The problem this site poses is one of mixed chemistry. The target offers nonpolar and aromatic surface (F19, F49, Y57, M70, L73, F80, L117, I127, A128) interrupted by positive charges (K15, R124, R125, K132, K135) and negative ones (D24, E34, E113, D118, E136). A binder has to cover the first kind without stranding the second. The target is DNA polymerase epsilon subunit 2 from an unclassified member of Caudoviricetes, and the sequence shown may be one domain of it. No laboratory measurements stand behind what follows: structures and binding outcomes alike are computed predictions.

Target sequence: MAKQGGWTKGRRGEKQLNFKAKCDKCGREFYPREKELMLLKGCIIIRGFECRCGAQYVTVVTDNELRREMSQLQDLLEEFKKIQYSNRYEVKEQLKIHGFVPQDIQDRVNKKEHDYLDAITELRRDIAVHGKELKEKYKSYIQ

The binder is a small helical protein of 71 residues. It is the first current lead, and each candidate is compared with the lead of its moment.

Starting design: QKLAEEFAKALEKIKKEAQTMSHKKSDKLHEEYLEALEEFDENKGYFSSDYRREFMEMFSEIESYLYAYFQ

This is the structural model for those sequences.
């Protein structure tokens, strides 16, 4: 089931993307359904969508490690949301008790959020670089 | 302030480009995304908390197109 982004999960692993694409071969506009296009040796998965004219558009090429990194990013994003809620609650309680937030608590809250932002940004960079490298490596399989 | 507003415009442009996919634009889009991540990393200390949250959501929207997987 699709959990976020601009799509909903379709049958058998297809995902309906919530934007209108324009085919650069035939000019037809459509709402793409993202799916597995090819499975290669070594657990390499090529995903993308098709225009009814036959043109194929690759979104991502993944291997096991890239998929693991993507899962780690999802986990970090979920943890970040929990940390934001927990920090907001703690700040609210300190304001209720003291009329202000003690500096040591504010410093800890800020540091924790910044540490997560740093980790998330670095992982996003690693995923983007890895994905670009795989797309280039396997471009001969993409017509 | 102005820096954040300009970065928001840059991310919106990348999102719009991601929605107009073509074979010839895929590599350029990845490069633009990597450049935006670097610009965010360099400037995040100057962005308000509200802007940092907004940018995290915009990155997730762009990634939903780029990687087409559950997040």
């Amino acid at each position: 089931m699709a959990k976020q982004g601009g799509w909903t999960k379709g049958r058998r692993g297809e995902k309906q993307l919530n934007f209108k694409a324009k085919c650069d071969k035939c000019g037809r506009e459509f709402y793409p359904r993202e799916k597995e296009l090819m499975l290669l040796k070594g657990c390499i998965i090529i995903r993308g969508f098709e225009c009814r004219c036959g043109a194929q558009y690759v979104t991502v090429v993944t291997d096991n490690e890239l998929r693991r990194e993507m899962s780690q990013l999802q986990d970090l994003l979920e943890e970040f949301k929990k940390i934001q809620y927990s920090n907001r609650y703690e700040v609210k309680e300190q304001l209720k008790i003291h009329g202000f937030v003690p500096q040591d608590i504010q410093d800890r809250v800020n540091k924790k959020e910044h540490d997560y932002l740093d980790a998330i940004t670095e992982l996003r960079r690693d995923i983007a670089v890895h994905g670009k490298e795989l797309k280039e490596k396997y471009k001969s399989y993409i017509q | 302030q102005k820096l954040a507003e300009e970065f928001a415009k840059a991310l919106e442009k990348i999102k719009k480009e991601a929605q107009t996919m073509s074979h010839k634009k895929s590599d350029k889009l990845h490069e633009e995304y990597l450049e935006a991540l670097e610009e965010f990393d360099e400037n995040k200390g100057y962005f308000s908390s509200d802007y940092r949250r907004e940018f995290m959501e915009m990155f997730s929207e762009i990634e939903s197109y780029l990687y087409a997987y559950f997040q």

## Candidate 1: positions 59 and 71

Problem. Will F to R at position 59, with Q to H at position 71, let the binder engage the target more strongly?

Solution. No, far less strongly, by prediction. In the lead, F59 on helix 4 lies against the target's R124, while Q71, at the chain's end, has no steady contact. The modelled complex is too uncertain to show what replaces them. A plausible cost is R59's positive charge beside R124, though the mutations came together. The lead stays.

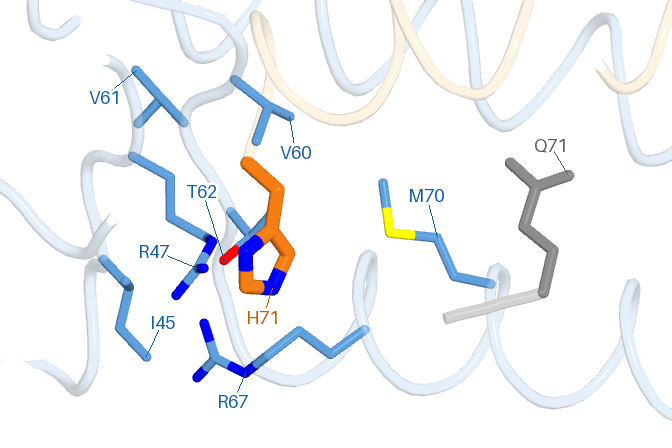
Close-up of Q to H at position 71, laid onto the earlier design's pose, with the old side chain gray, the new one orange and target residues including R47, V61 and M70 blue. Throughout, dashed lines are the polar contacts of just the one model drawn; the text counts only contacts that most of the models share.

## Candidate 2: position 68

Problem. Is the variant with A to S at position 68 a stronger binder than the current lead?

Solution. No, the two are predicted to be equivalent. A68, in the loop after helix 4, rests against the target's E34. S68 gives up that contact, and its backbone hydrogen-bonds to the target's K15. Elsewhere, the binder's Y65 loses its contact with the target's F19. Gains and losses may roughly cancel. The lead stays.

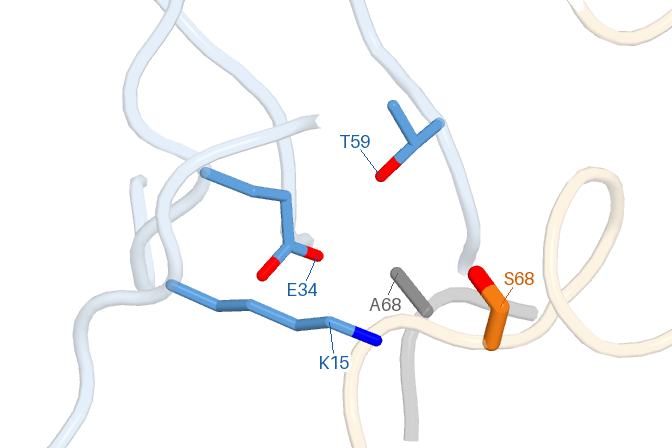
Close-up of A to S at position 68, with the target's K15, E34 and T59.

## Candidate 3: position 70

Problem. Assuming the variant with F to L at position 70 were built, would it beat the current lead at binding the target?

Solution. Probably not; the prediction puts them even. F70, in the loop near the chain's end, only grazes the target's W7, K15 and Q74, and L70 has no steady contact at all. The binder's Y33 also loses its packing against the target's A128. Since F70 contributes so little contact here, trimming it probably costs little. The lead stays.

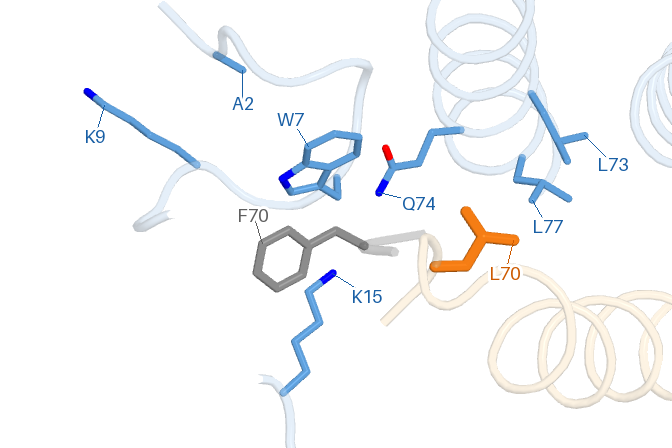
Close-up of F to L at position 70, with target residues including W7, K15, L73 and Q74.

## Candidate 4: positions 59, 66 and 71

Problem. Are F to L at position 59, L to D at position 66 and Q to F at position 71 likely to strengthen binding?

Solution. No, together they probably weaken it greatly. F59 covers the target's R124, and L66, also on helix 4, lightly meets the target's T59 and V60. Q71 has no steady contact. The model gives no dependable placement for the new side chains. L59 is smaller and not aromatic, and D66 puts a charge near nonpolar V60; either could hurt, and nothing here separates them. The lead stays.

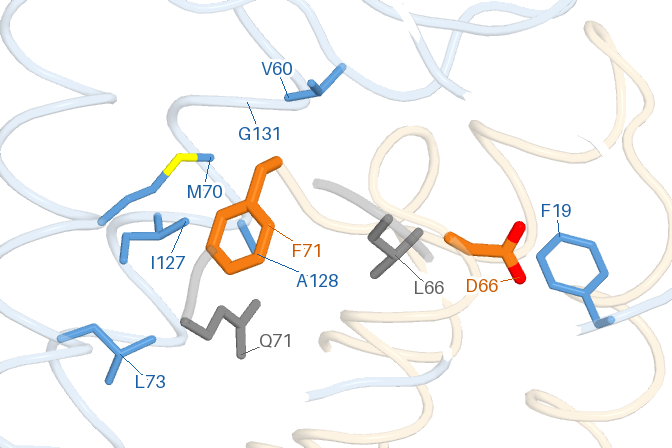
Close-up of Q to F at position 71 and L to D at position 66, laid onto the earlier design's pose, with target residues including F19, V60, M70 and I127.

## Candidate 5: positions 21, 22 and 23

Problem. Could you kindly advise me whether M to P at position 21, S to M at position 22 and H to K at position 23 weaken or strengthen the grip of this binder on the target?

Solution. They weaken it, and the predicted loss is large. All three sit on short helix 2, where only H23 has a steady contact, against the target's Y57. Replacing it with K removes an aromatic ring from an aromatic neighbor, a possible cause. The new pose is too unsure to confirm this, and the three mutations are not separated. The lead stays.

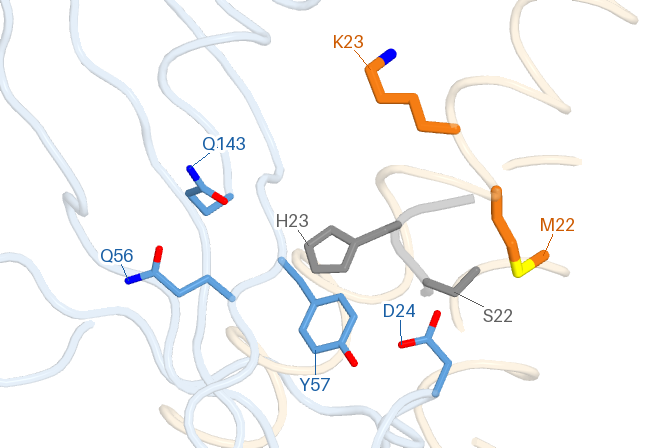
Close-up of H to K at position 23 and S to M at position 22, laid onto the earlier design's pose, with target residues including D24 and Y57.

## Candidate 6: positions 21, 56 and 68

Problem. Will M to Q at position 21, M to E at position 56 and A to Q at position 68 let the binder engage the target more strongly?

Solution. No, less strongly, according to the prediction. M56 on helix 4 sits against the target's L117, and its backbone hydrogen-bonds to R124. A68 touches E34, and M21 has no steady contact. The new contacts cannot be read with confidence. A negative charge beside nonpolar L117 may be unwelcome, but any of the three could be responsible. The lead stays.

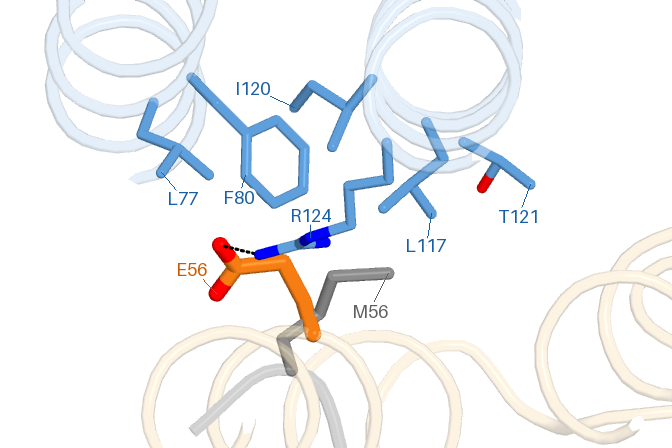
Close-up of M to E at position 56, with target residues including F80, L117, I120 and R124.

## Candidate 7: position 71

Problem. Is the variant with Q to N at position 71 a stronger binder than the current lead?

Solution. No, it is predicted to be equivalent. Q71 at the chain's end touches nothing steadily, and N71 makes only faint contact with the target's K15 and Q16. Elsewhere, the binder's H30 now meets A128, and the backbone of Y69 hydrogen-bonds to K15. These additions do not register as a stronger grip, and the contacts do not say why. The lead stays.

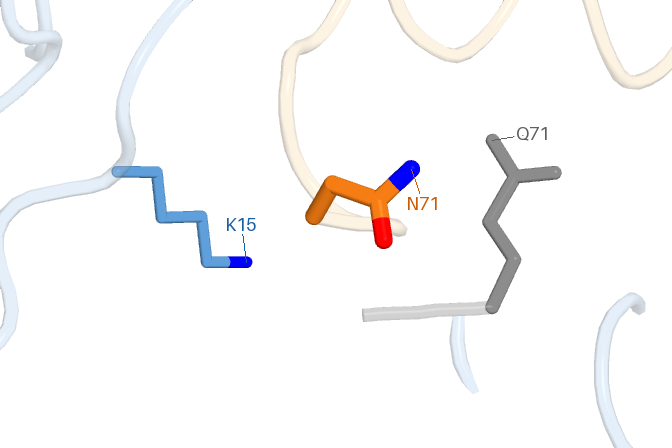
Close-up of Q to N at position 71, with the old binder laid onto the new pose and the target's K15 shown.

## Candidate 8: position 20

Problem. Assuming the variant with T to D at position 20 were built, would it beat the current lead at binding the target?

Solution. Most likely, yes, by prediction. Yet position 20, in the loop between helices 1 and 2, has no steady target contact before or after. The changes appear elsewhere: the binder's H30 packs against A128, and R52 forms a salt bridge with the target's E113. How D20 leads to them is not explained by the contacts. D20 is carried forward in the new lead.

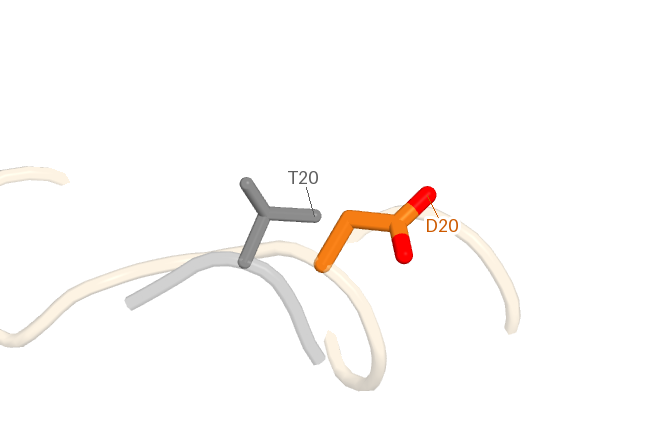
Close-up of T to D at position 20, where no target residue is close enough to be drawn.

## Candidate 9: positions 21, 30 and 69

Problem. Are M to P at position 21, H to T at position 30 and Y to F at position 69 likely to strengthen binding?

Solution. Yes, likely, in the model. On helix 2, M21 merely brushes the target's F19, whereas P21 settles against A21, K22, F49 and Y57. On helix 3, T30 trades A128 for K132. In the end loop, F69 keeps Y69's contact with M70 and adds L73. The binder's S26 loses a hydrogen bond to K135. The added nonpolar contact at 21 and 69 may help, but the credit is shared. All three mutations are carried forward.

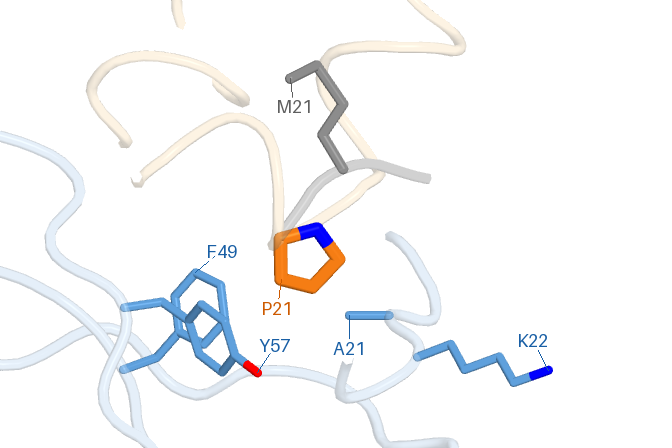
Close-up of M to P at position 21, with the target's A21, K22, F49 and Y57.

## Candidate 10: positions 60 and 63

Problem. Could you kindly advise me whether S to N at position 60 and E to R at position 63 weaken or strengthen the grip of this binder on the target?

Solution. They weaken it, with a large predicted loss. Both residues lie on helix 4 facing the target's R124: S60 hydrogen-bonds to it, and E63 forms a salt bridge with it. R63 would replace an attraction with a repulsion, the likeliest reason, although the modelled pose is unreliable and S60N is not tested apart. The lead stays.

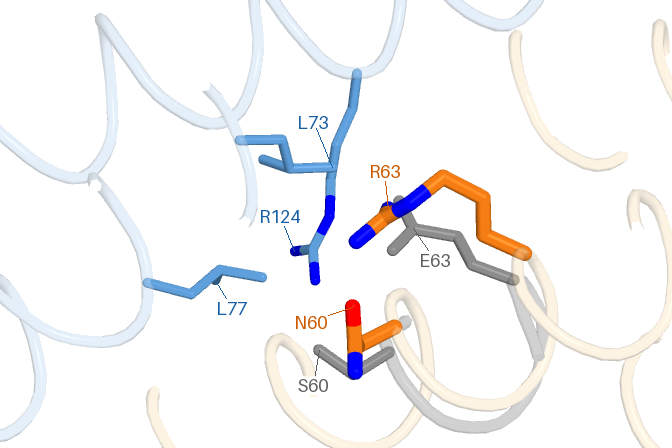
Close-up of E to R at position 63 and S to N at position 60, laid onto the earlier design's pose, with the target's L73, L77 and R124.

## Candidate 11: position 68

Problem. Will A to G at position 68 let the binder engage the target more strongly?

Solution. No, about as strongly, by prediction. In the end loop, A68 lies on the target's E34, while G68 has only faint contact with K15, L17 and E34. The side chain removed is a single small methyl group, so little was probably at stake. The lead stays.

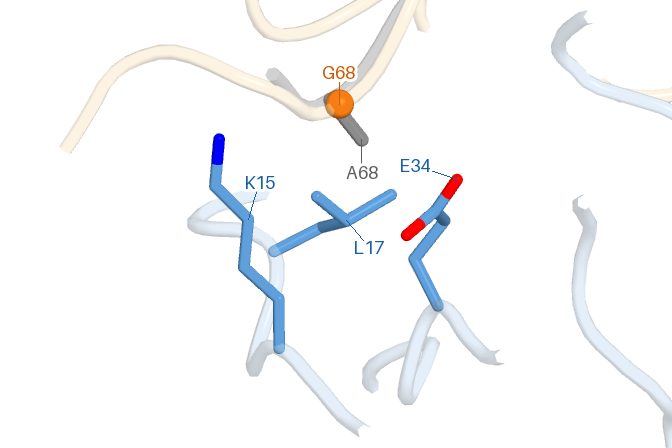
Close-up of A to G at position 68, with the target's K15, L17 and E34.

## Candidate 12: positions 49 and 70

Problem. Is the variant with S to H at position 49 and F to L at position 70 a stronger binder than the current lead?

Solution. No, the prediction calls them equivalent. On helix 4, S49 only skims the target's E113, and H49 hydrogen-bonds to it. In the end loop, F70 now lies on L73 and Q74, while L70 moves to M70 of the target. Elsewhere, the binder's K24 loses Y57 and R53 loses Q84. The new polar contact may simply be offset by such losses. The lead stays.

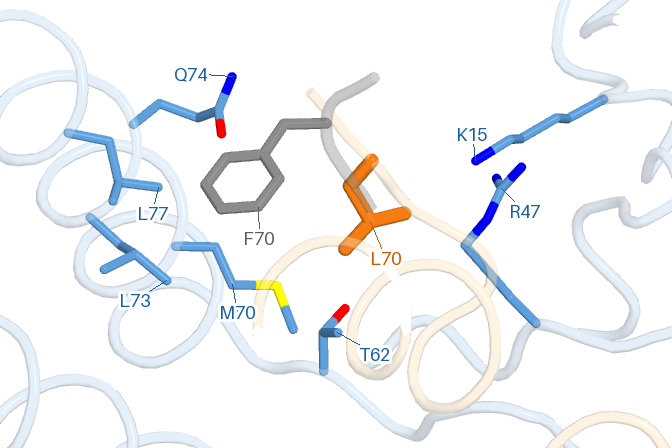
Close-up of F to L at position 70, with target residues including K15, M70, L73 and Q74.

## Candidate 13: positions 19, 37 and 70

Problem. Assuming the variant with Q to F at position 19, L to Y at position 37 and F to M at position 70 were built, would it beat the current lead at binding the target?

Solution. Probably not; it is predicted to fall far short. On helix 1, the binder's F19 still covers the target's F19, as Q19 did. On helix 3, Y37 gains hydrogen bonds to T121 and R124 but loses L37's packing on R125. M70 of the binder drops L73 and Q74, and P21 loses F49 and Y57. The lost nonpolar contact is a plausible cause, shared among three mutations. The lead stays.

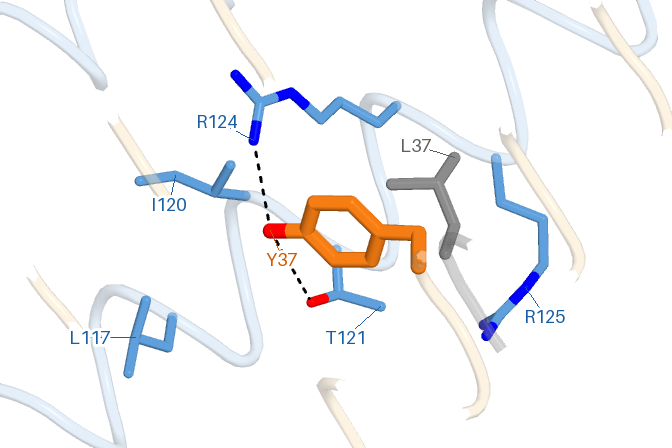
Close-up of L to Y at position 37, with the target's L117, I120, T121, R124 and R125.

## Candidate 14: positions 22, 37 and 70

Problem. Are S to R at position 22, L to Q at position 37 and F to Y at position 70 likely to strengthen binding?

Solution. No, they probably weaken it, and by a wide margin in the prediction. R22 on helix 2 gains contact with the target's D24, an opposite charge. On helix 3, Q37 keeps R124 and its side chain hydrogen-bonds to the backbone of R125, but packing on T121 goes. Y70 only grazes K15 and Q74. The binder's D41 also loses its salt bridge with R125, a likely cost, though no one mutation can be blamed. The lead stays.

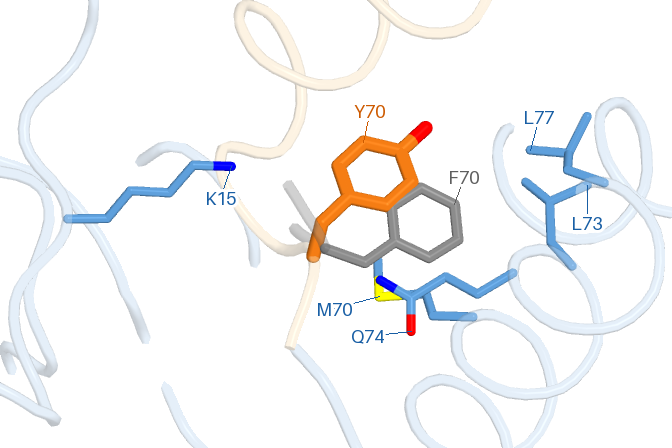
Close-up of F to Y at position 70, with target residues including K15, L73 and Q74.

## Candidate 15: positions 19 and 56

Problem. Could you kindly advise me whether Q to K at position 19 and M to N at position 56 weaken or strengthen the grip of this binder on the target?

Solution. They strengthen it, by prediction. On helix 1, K19 still rests on the target's F19. On helix 4, N56 gives up M56's contact with F80 and I120 but keeps L117 and the backbone hydrogen bond to R124, and adds a second hydrogen bond to R124. That polar, uncharged side chain may suit a spot between L117 and R124, but K19 could share the credit. Both mutations are carried forward.

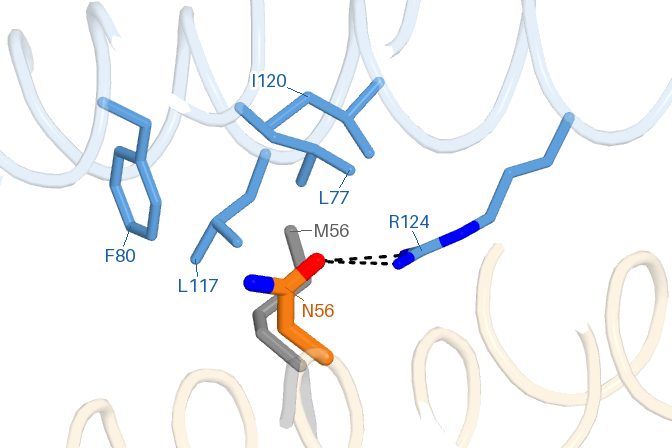
Close-up of M to N at position 56, with target residues including F80, L117, I120 and R124.

## Candidate 16: position 25

Problem. Will K to V at position 25 let the binder engage the target more strongly?

Solution. No, less strongly, the model predicts. K25 on helix 2 forms a salt bridge with the target's D24 and lies along Y57; V25 has no steady contact. The binder's K24 also loses Y57, and E31 loses its packing on K132. Valine cannot answer D24's charge, which probably matters here. The lead stays.

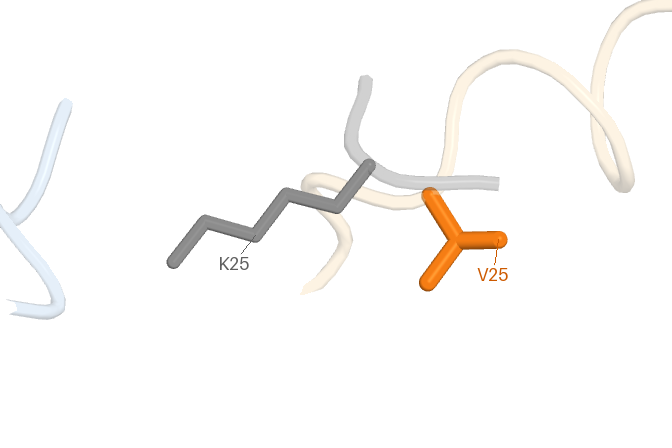
Close-up of K to V at position 25, with the old binder laid onto the new pose and no target residue close enough to be drawn.

## Candidate 17: position 41

Problem. Is the variant with D to T at position 41 a stronger binder than the current lead?

Solution. No, it is predicted to be much weaker. D41 on helix 3 forms a salt bridge with the target's R125, though it also sits near the like-charged D118. Threonine relieves that repulsion but forfeits the attraction, and the loss appears to dominate. The modelled pose is too uncertain to show where T41 goes. The lead stays.

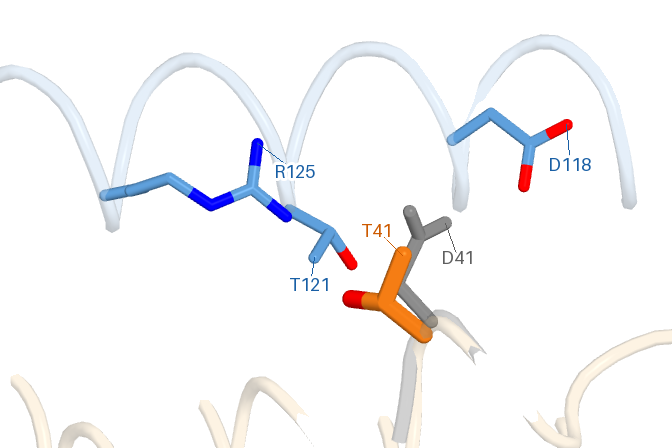
Close-up of D to T at position 41, laid onto the earlier design's pose, with the target's D118, T121 and R125.

## Candidate 18: positions 22, 25 and 60

Problem. Assuming the variant with S to M at position 22, K to V at position 25 and S to D at position 60 were built, would it beat the current lead at binding the target?

Solution. Probably not; they are predicted to be even. The pose shifts. On helix 2, M22 now covers A21, F49 and Y57 of the target, and V25 meets F49 and Y57 while its backbone hydrogen-bonds to K135. The salt bridge from K25 to D24 is gone, and on helix 4, D60 loses S60's hydrogen bond to R124. New nonpolar contact may offset the lost polar ones. The lead stays.

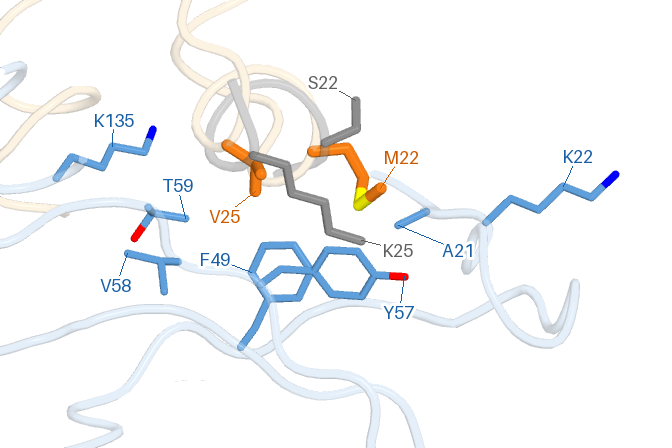
Close-up of K to V at position 25 and S to M at position 22, with the old binder laid onto the new pose and target residues including A21, F49, Y57 and K135.

## What this target wants

The overall best is the lead set by candidate 15. It carries T20D, M21P, H30T, Y69F, Q19K and M56N, and is predicted to bind far better than the starting design.

Final design: QKLAEEFAKALEKIKKEAKDPSHKKSDKLTEEYLEALEEFDENKGYFSSDYRREFNEMFSEIESYLYAFFQ

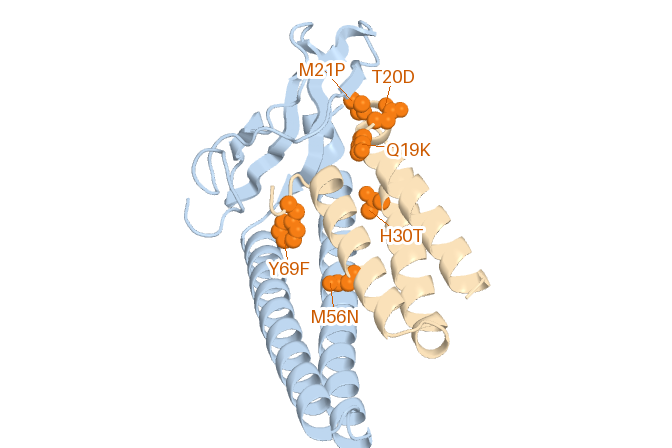
The whole final complex, with the target pale blue, the binder pale orange and the side chains that differ from the start as orange spheres.

The predictions favor a binder that matches charge along helices 3 and 4. D41 facing R125 has the clearest support, since changing it alone is very costly. E63 facing R124 probably wants to stay negative, though its reversal was tried only alongside S60N. On helix 2, K25 suits D24 and Y57; losing it alone hurts, though other changes can apparently compensate.

Nonpolar contact matters too. P21 against F49 and Y57, and F69 against M70 and L73, belong to a favorable set whose members were never separated. F59 and L37 look best left alone: every set that altered either did much worse, but always with other mutations. At position 56, asparagine appears in a favorable pair and glutamate in an unfavorable set, which hints that a polar side chain is tolerated better without a charge.

Positions 68, 70 and 71 are forgiving of the small changes tried: A68 to S or G, F70 to L and Q71 to N are all roughly neutral. D20 helps without touching the target, a reminder that contacts do not explain everything. The things to avoid are like charges facing R124, and giving up the salt bridge to R125.